# Designing a minibinder against sulredoxin

The target is sulredoxin from unclassified Methanomassiliicoccales, possibly a single domain of the protein.

Target sequence: MHKIKVAKMSEMPVGSMMGVEIEGNYILLANFDGKMYAMDGLCSHMAGRLWEGTLEGAVVRCPKHGSRFDVRSGEVVSQVKIPLIGKAKPMKTYQTVIEGEDVLIEI

Starting binder sequence: SRLKERFIEDFFLVKKFIIKLARKGKISDEEGREKLAELERILEDVLSNRFSPREIVRAQDKLDAVLMRALALAEERRRAQQ

The two are predicted to dock like this:
Amino acid sequence: MHKIKVAKMSEMPVGSMMGVEIEGNYILLANFDGKMYAMDGLCSHMAGRLWEGTLEGAVVRCPKHGSRFDVRSGEVVSQVKIPLIGKAKPMKTYQTVIEGEDVLIEI
Amino acid sequence: SRLKERFIEDFFLVKKFIIKLARKGKISDEEGREKLAELERILEDVLSNRFSPREIVRAQDKLDAVLMRALALAEERRRAQQ
């Protein structure tokens, strides 16, 4: 595992989220209550871009079909609106490391 | 690529669902054939080109659009049967 810088703290006020592209992968960064969390950014159901959805506390809602995930654990909080076409699956999370003003993830 | 593999999985998911809708009479056979043809064109584009990550994600948007149009047709038919 190695660390990659993905953002600056100044880009991430409390309660915000953003998507970053790292080596062909999309990562969601979320600032919940002053702590940085990192998760796969493309929803496990139909690859919805999670950073284009909504963030309420630690829970992100996918803009495509409304599945919701806890950004701290990647766990599904609620399923897609149309479950017969597939189900949202838990999302991979990444450890975050703060070095000065830099936000890094371990991958 | 990982994104291309996810696209392929989603393609088959949508295809199976369209076929199911037609088999159950939720959409017409003609509507089913039209949606399947749309899906195959999207797949052909992805397989015939060297897509960037962003282009693959956009192709998945196109899969979702076909799915959503098929669901809209099924809902129209459902309401017409009331």

All structures and binding effects described here are predictions, not measurements, and they may be mistaken.

## Helix 1 and the target's loops

The first mutant, L13F, comes out ahead of the starting design in the prediction and becomes the incumbent, the design against which later mutants are compared. On helix 1 of the binder, Leu13 lies against target Ile85 and Gly86. Phe13 keeps the Ile85 contact, which binder Phe17 gives up, and binder Pro53 now touches target Glu21. The broad aromatic ring may cover this nonpolar loop better than leucine does.

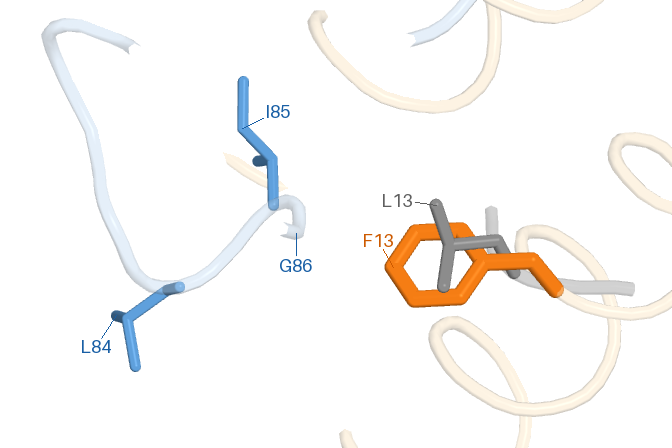
L13F beside target Leu84, Ile85 and Gly86, with the old side chain in gray, the new one in orange and target residues in blue. Here and below, any dashes link polar atoms that lie close in one sampled model; the text goes by what most predictions agree on, which may be fewer bonds.

R6Y, also on helix 1, is predicted to bind more weakly and is dropped. Binder Arg6 hydrogen-bonds to the backbone of target Leu42 and Cys43, whereas Tyr6 finds no lasting partner. New contacts elsewhere, including a salt bridge from binder Glu9 to target Lys89, do not compensate. A rigid ring is probably ill suited to reaching these backbone groups.

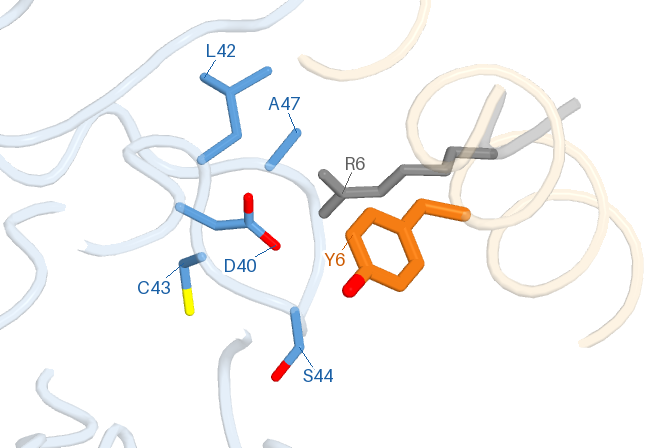
R6Y with target Asp40, Leu42, Cys43, Ser44 and Ala47.

## Helix 3 and the Ile85 patch

With P53H, on helix 3, the modelled interaction gets weaker, so proline stays. Binder Pro53 rests on target Glu21, Gly24 and Tyr26. His53 keeps the latter contacts and hydrogen-bonds to Glu21, but the salt bridge between binder Arg2 and target Asp40 disappears. The larger ring may shift the binder enough to cost more than the new bond returns.

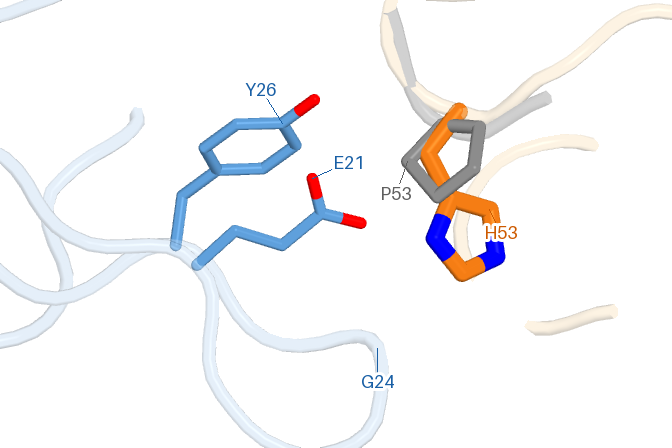
P53H with target Glu21, Gly24 and Tyr26.

D64N falls far behind the incumbent in the prediction. Binder Asp64, on helix 3, packs against target Lys64 and His65 and hydrogen-bonds to the histidine, and Asn64 does the same. Since shape and local contacts are preserved, the likely cause is the loss of negative charge beside the target's lysine.

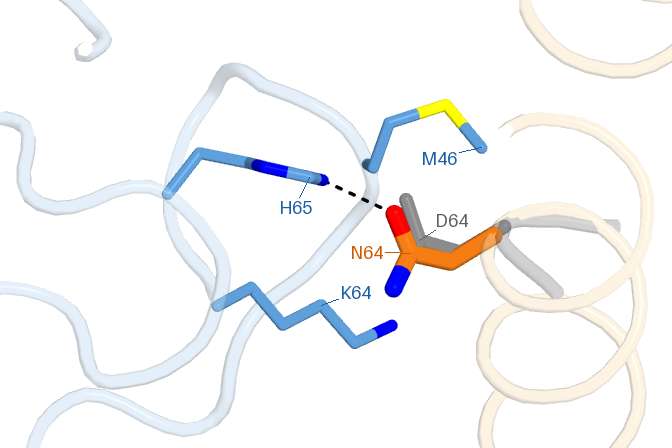
D64N with target Met46, Lys64 and His65.

P53S leaves predicted binding essentially unchanged and is not adopted. Binder Ser53 still touches target Tyr26, and trades proline's packing on Glu21 and Gly24 for a hydrogen bond to the Gly24 backbone. Together with the histidine result, this suggests that compactness matters more here than polarity.

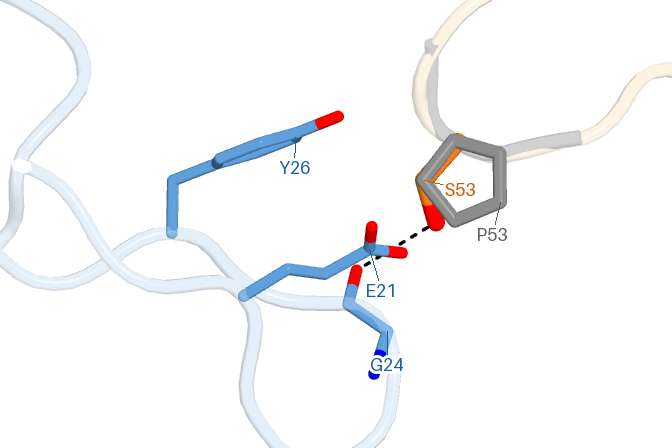
P53S with target Glu21, Gly24 and Tyr26.

Back on helix 1, F13I is predicted to be deleterious. Where binder Phe13 sits against target Ile85, Ile13 only grazes it, and the return of binder Phe17 to that residue does not make up the difference. Phenylalanine has now outperformed both leucine and isoleucine, which points to a need for reach and surface area as well as hydrophobicity.

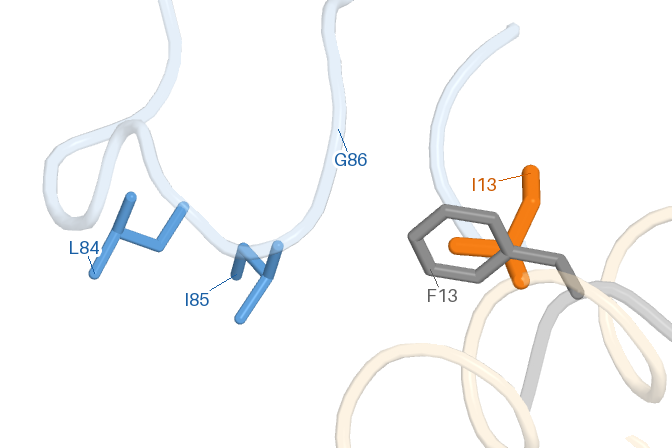
F13I with target Leu84, Ile85 and Gly86.

Predicted binding is sharply reduced by D61E. Binder Asp61, on helix 3, forms salt bridges with target Arg49 and Lys64. The mutant yields no reliable model of the complex, so its contacts cannot be described. Glutamate retains the charge but adds a methylene, so the site plausibly requires the carboxylate at a precise distance from the helix.

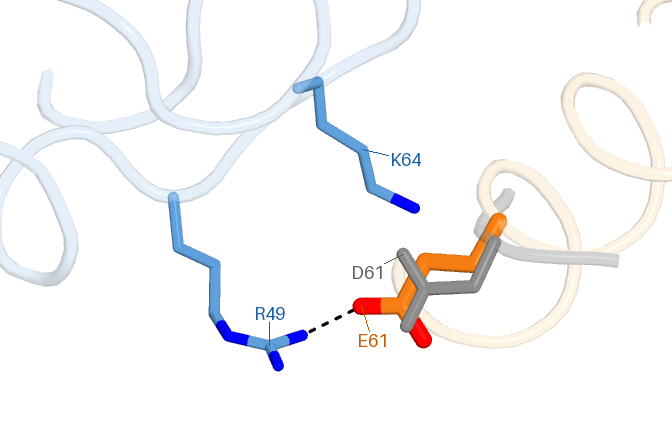
D61E with target Arg49 and Lys64.

D64L is likewise predicted to bind far more weakly, and it too cannot be placed on the target with confidence. Leucine offers neither the charge that binder Asp64 presents to target Lys64 nor its hydrogen bond to His65. Both replacements at this position remove the carboxylate, which strengthens the inference that the charge is needed.

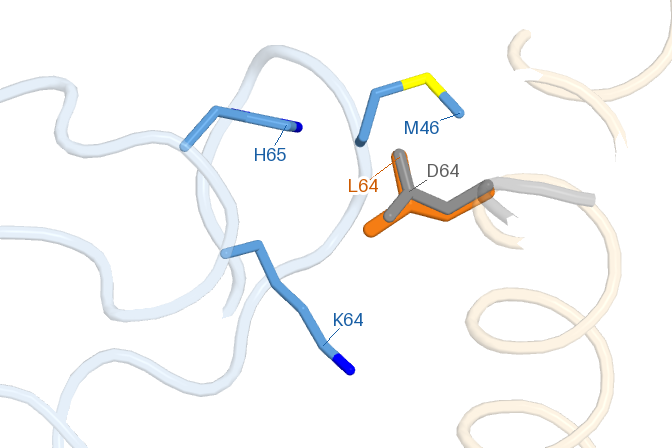
D64L with target Met46, Lys64 and His65.

## The rim and the surfaces around Met46 and Ile85

R2M is predicted to be neutral, and the incumbent keeps arginine. At the start of helix 1, binder Arg2 forms a salt bridge with target Asp40, while Met2 merely brushes Asn25. This ion pair apparently contributes little, perhaps because water competes for both charges. Its loss is therefore unlikely to explain the P53H result by itself.

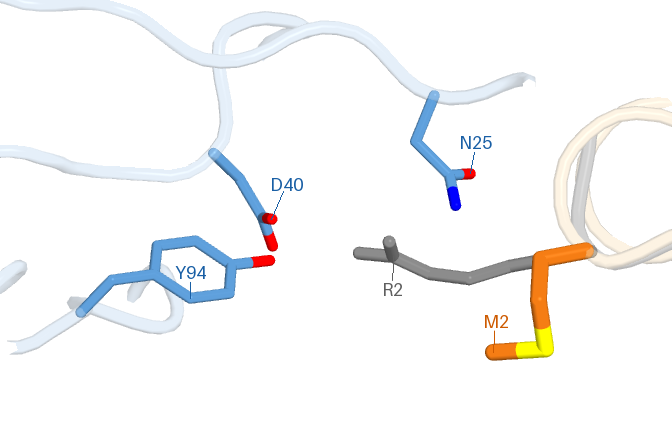
R2M with target Asn25, Asp40 and Tyr94.

L67V comes out behind in the prediction. Both Leu67 and Val67, on the binder's helix 3, contact target Ile85, and binder Phe17 joins them in the mutant, so no lost contact accounts for the outcome. Valine is shorter and less favorable in a helix, and either property could be responsible.

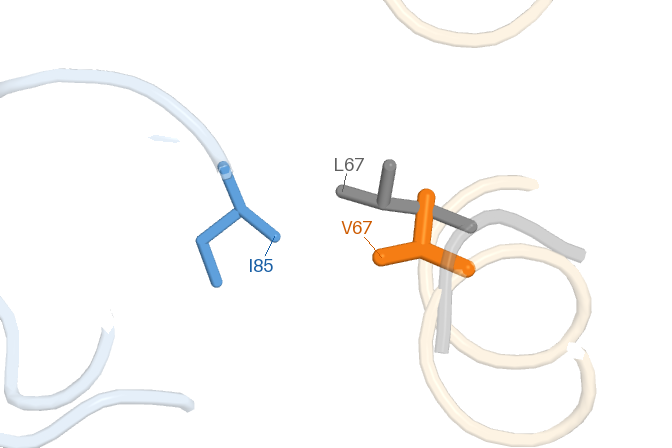
L67V with target Ile85.

For K24E, the modelled interaction stays about the same, and the mutation is not carried forward. Neither lysine nor glutamate at this helix 1 position makes persistent contact with the target, which probably explains why charge reversal is tolerated. Binder Arg2 loses its salt bridge to target Asp40, again without evident cost.

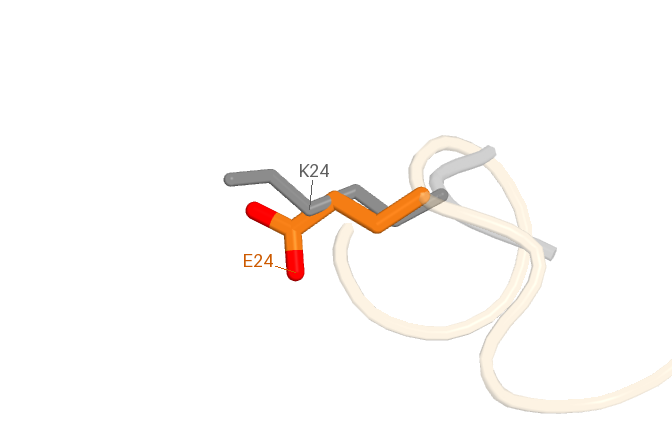
K24E, with no target residue near enough to be drawn.

R6W reduces predicted binding. Binder Trp6 lies against target Ser44 and Met91 but gives up arginine's hydrogen bonds to the Leu42 and Cys43 backbone. As with tyrosine, binder Leu3, Glu9 and Asp10 gain contacts without rescuing the design. Aromatic packing seems a poor substitute for hydrogen bonding to this loop.

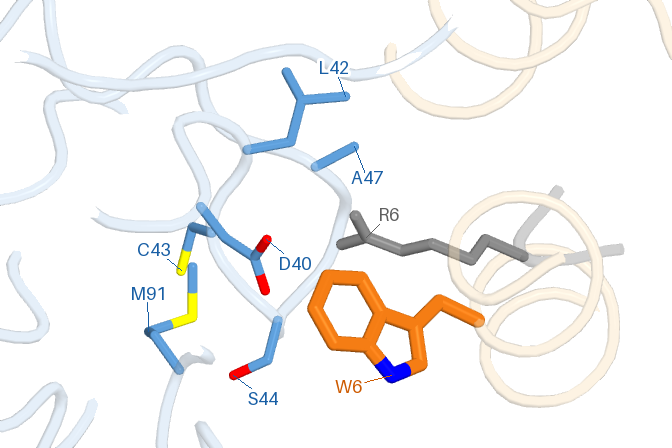
R6W with target Asp40, Leu42, Cys43, Ser44, Ala47 and Met91.

The modelled interaction gets much weaker with L63Y. On the binder's helix 3, both Leu63 and Tyr63 make only glancing contact with target Met46, and the loss of the dispensable salt bridge from binder Arg2 hardly explains so large an effect. The bulky ring might disturb packing between the binder's own helices, although the contacts do not establish this.

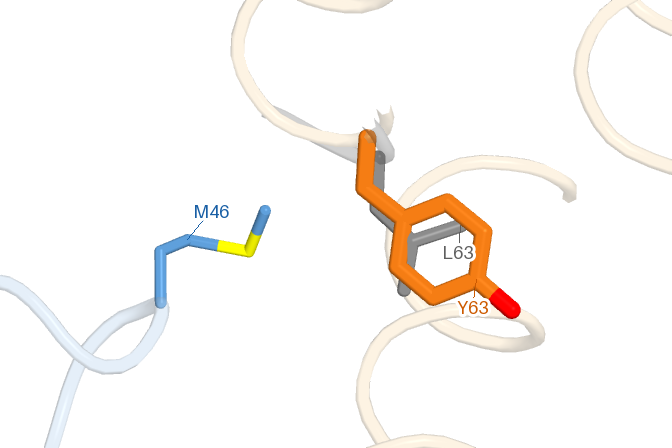
L63Y with target Met46.

## The first turns of helix 1 and the Met46 region

R6Q is predicted to bind more tightly and, added to L13F, gives the new incumbent. Arginine's hydrogen bonds to the backbone of target Leu42 and Cys43 give way to bonds from binder Gln6 to the backbone of Cys43 and Ser44, with packing on Ser44. Binder Leu3 also meets target Leu42, and binder Arg2 hydrogen-bonds to target Tyr94, though it approaches the similarly charged Lys92. Unlike the aromatic residues, glutamine preserves backbone bonding, and its shorter, neutral side chain may fit the loop better than arginine.

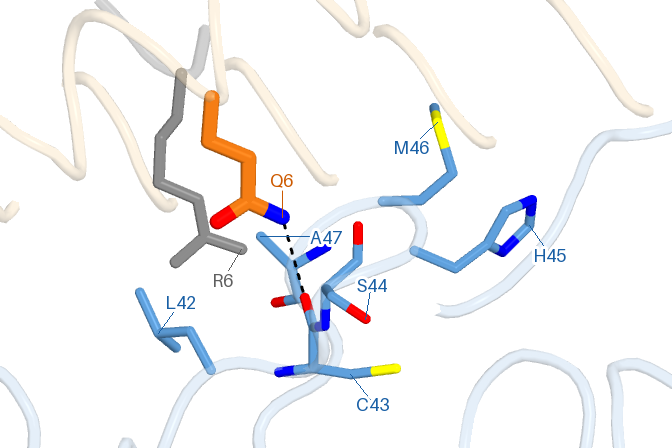
R6Q with the target loop from Leu42 to Ala47.

Predicted binding is improved again by D10I, which joins the incumbent. Binder Asp10 and Ile10 both pack on target Met46, but isoleucine offers a nonpolar surface, probably sparing the cost of partly burying a charge against methionine. Binder Phe17 regains target Ile85, and binder Pro53 gains Glu21 and Tyr26. The gain comes even though binder Gln6 releases target Ser44 and binder Glu9 loses a salt bridge to target Lys89.

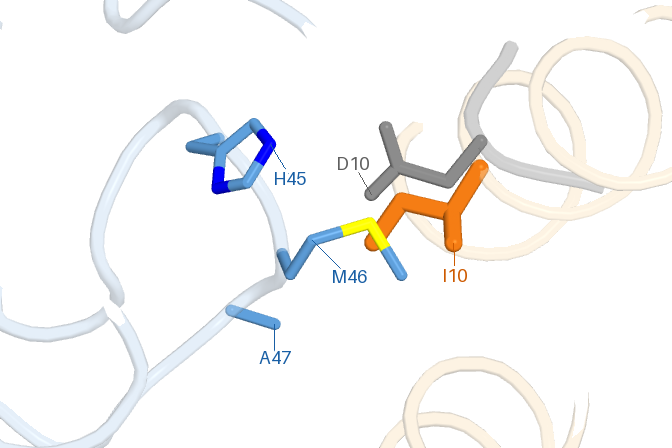
D10I with target His45, Met46 and Ala47.

L3E is predicted to be strongly deleterious. Binder Leu3 packs on target Tyr26, whereas Glu3 hydrogen-bonds to that residue's backbone and lies against Leu42. Binder Arg2 also gains a hydrogen bond to target Asn25. These bonds presumably cannot repay the cost of replacing a hydrophobic contact with a carboxylate in nonpolar surroundings.

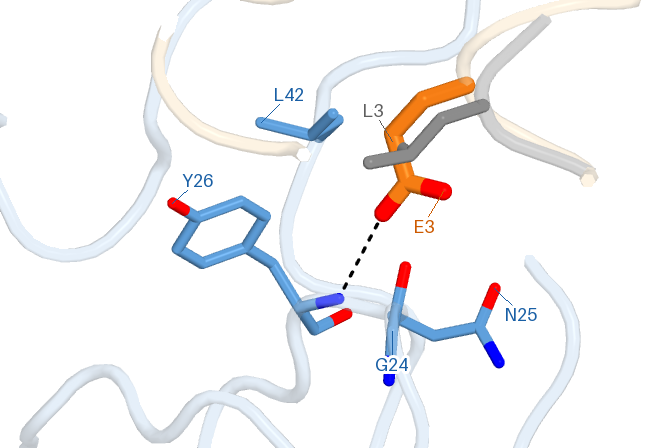
L3E with target Gly24, Asn25, Tyr26 and Leu42.

On helix 3, L67E comes out far behind in the prediction and is discarded. In the incumbent, binder Leu67 spans target Met46 and Ile85, while Glu67 touches only Ile85. A charge probably sits badly between these hydrophobic side chains. With the milder loss from valine, this suggests that the position needs both length and nonpolar character.

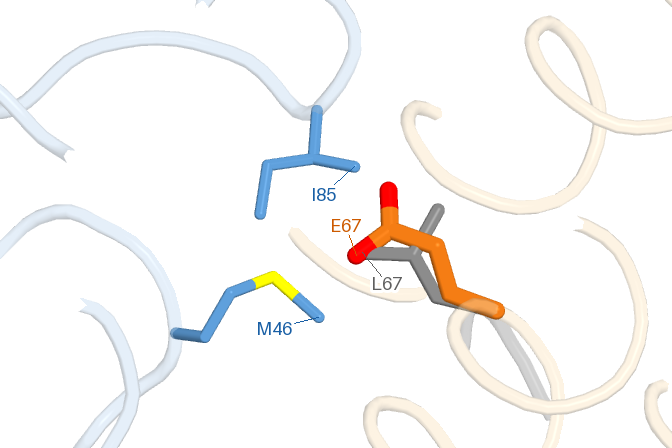
L67E with target Met46 and Ile85.

## The interface as a whole

The best design is R6Q+D10I+L13F. It is predicted to bind far more tightly than the starting design, and its interface is modelled with confidence.

Final binder sequence: SRLKEQFIEIFFFVKKFIIKLARKGKISDEEGREKLAELERILEDVLSNRFSPREIVRAQDKLDAVLMRALALAEERRRAQQ

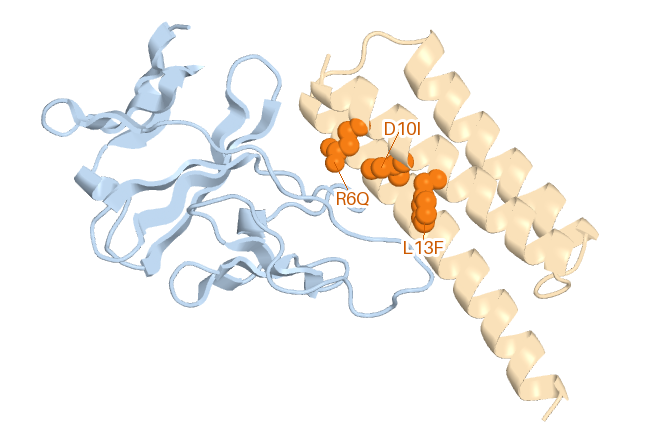
The final complex, with the target in pale blue, the binder in pale orange and the side chains that differ from the start as orange spheres.

The predictions favor a binder that combines precisely placed acids with hydrophobic cover. Binder Asp61 and Asp64 face the target's Arg49, Lys64 and His65, and every replacement tried, even a conservative one, causes a large predicted loss. Target Met46 and Ile85 favor nonpolar partners of sufficient size: isoleucine at binder position 10, phenylalanine at 13 and leucine at 67. Binder Leu3 plays a similar role on target Tyr26. The target backbone around Cys43 prefers a flexible hydrogen-bonding residue at binder position 6, with glutamine the best tested, while position 53 suits a compact proline or serine.

Binder positions 2 and 24 tolerate the changes tried. Binder Phe17, Val57, Gln60, Met68 and Leu71 also touch the target, but their preferences remain untested. The predictions argue against aromatic residues at binder positions 6 and 63, histidine at 53, smaller side chains at 13 and 67, acids at 3, 10 and 67, and any lengthening of Asp61 or neutralization of Asp64.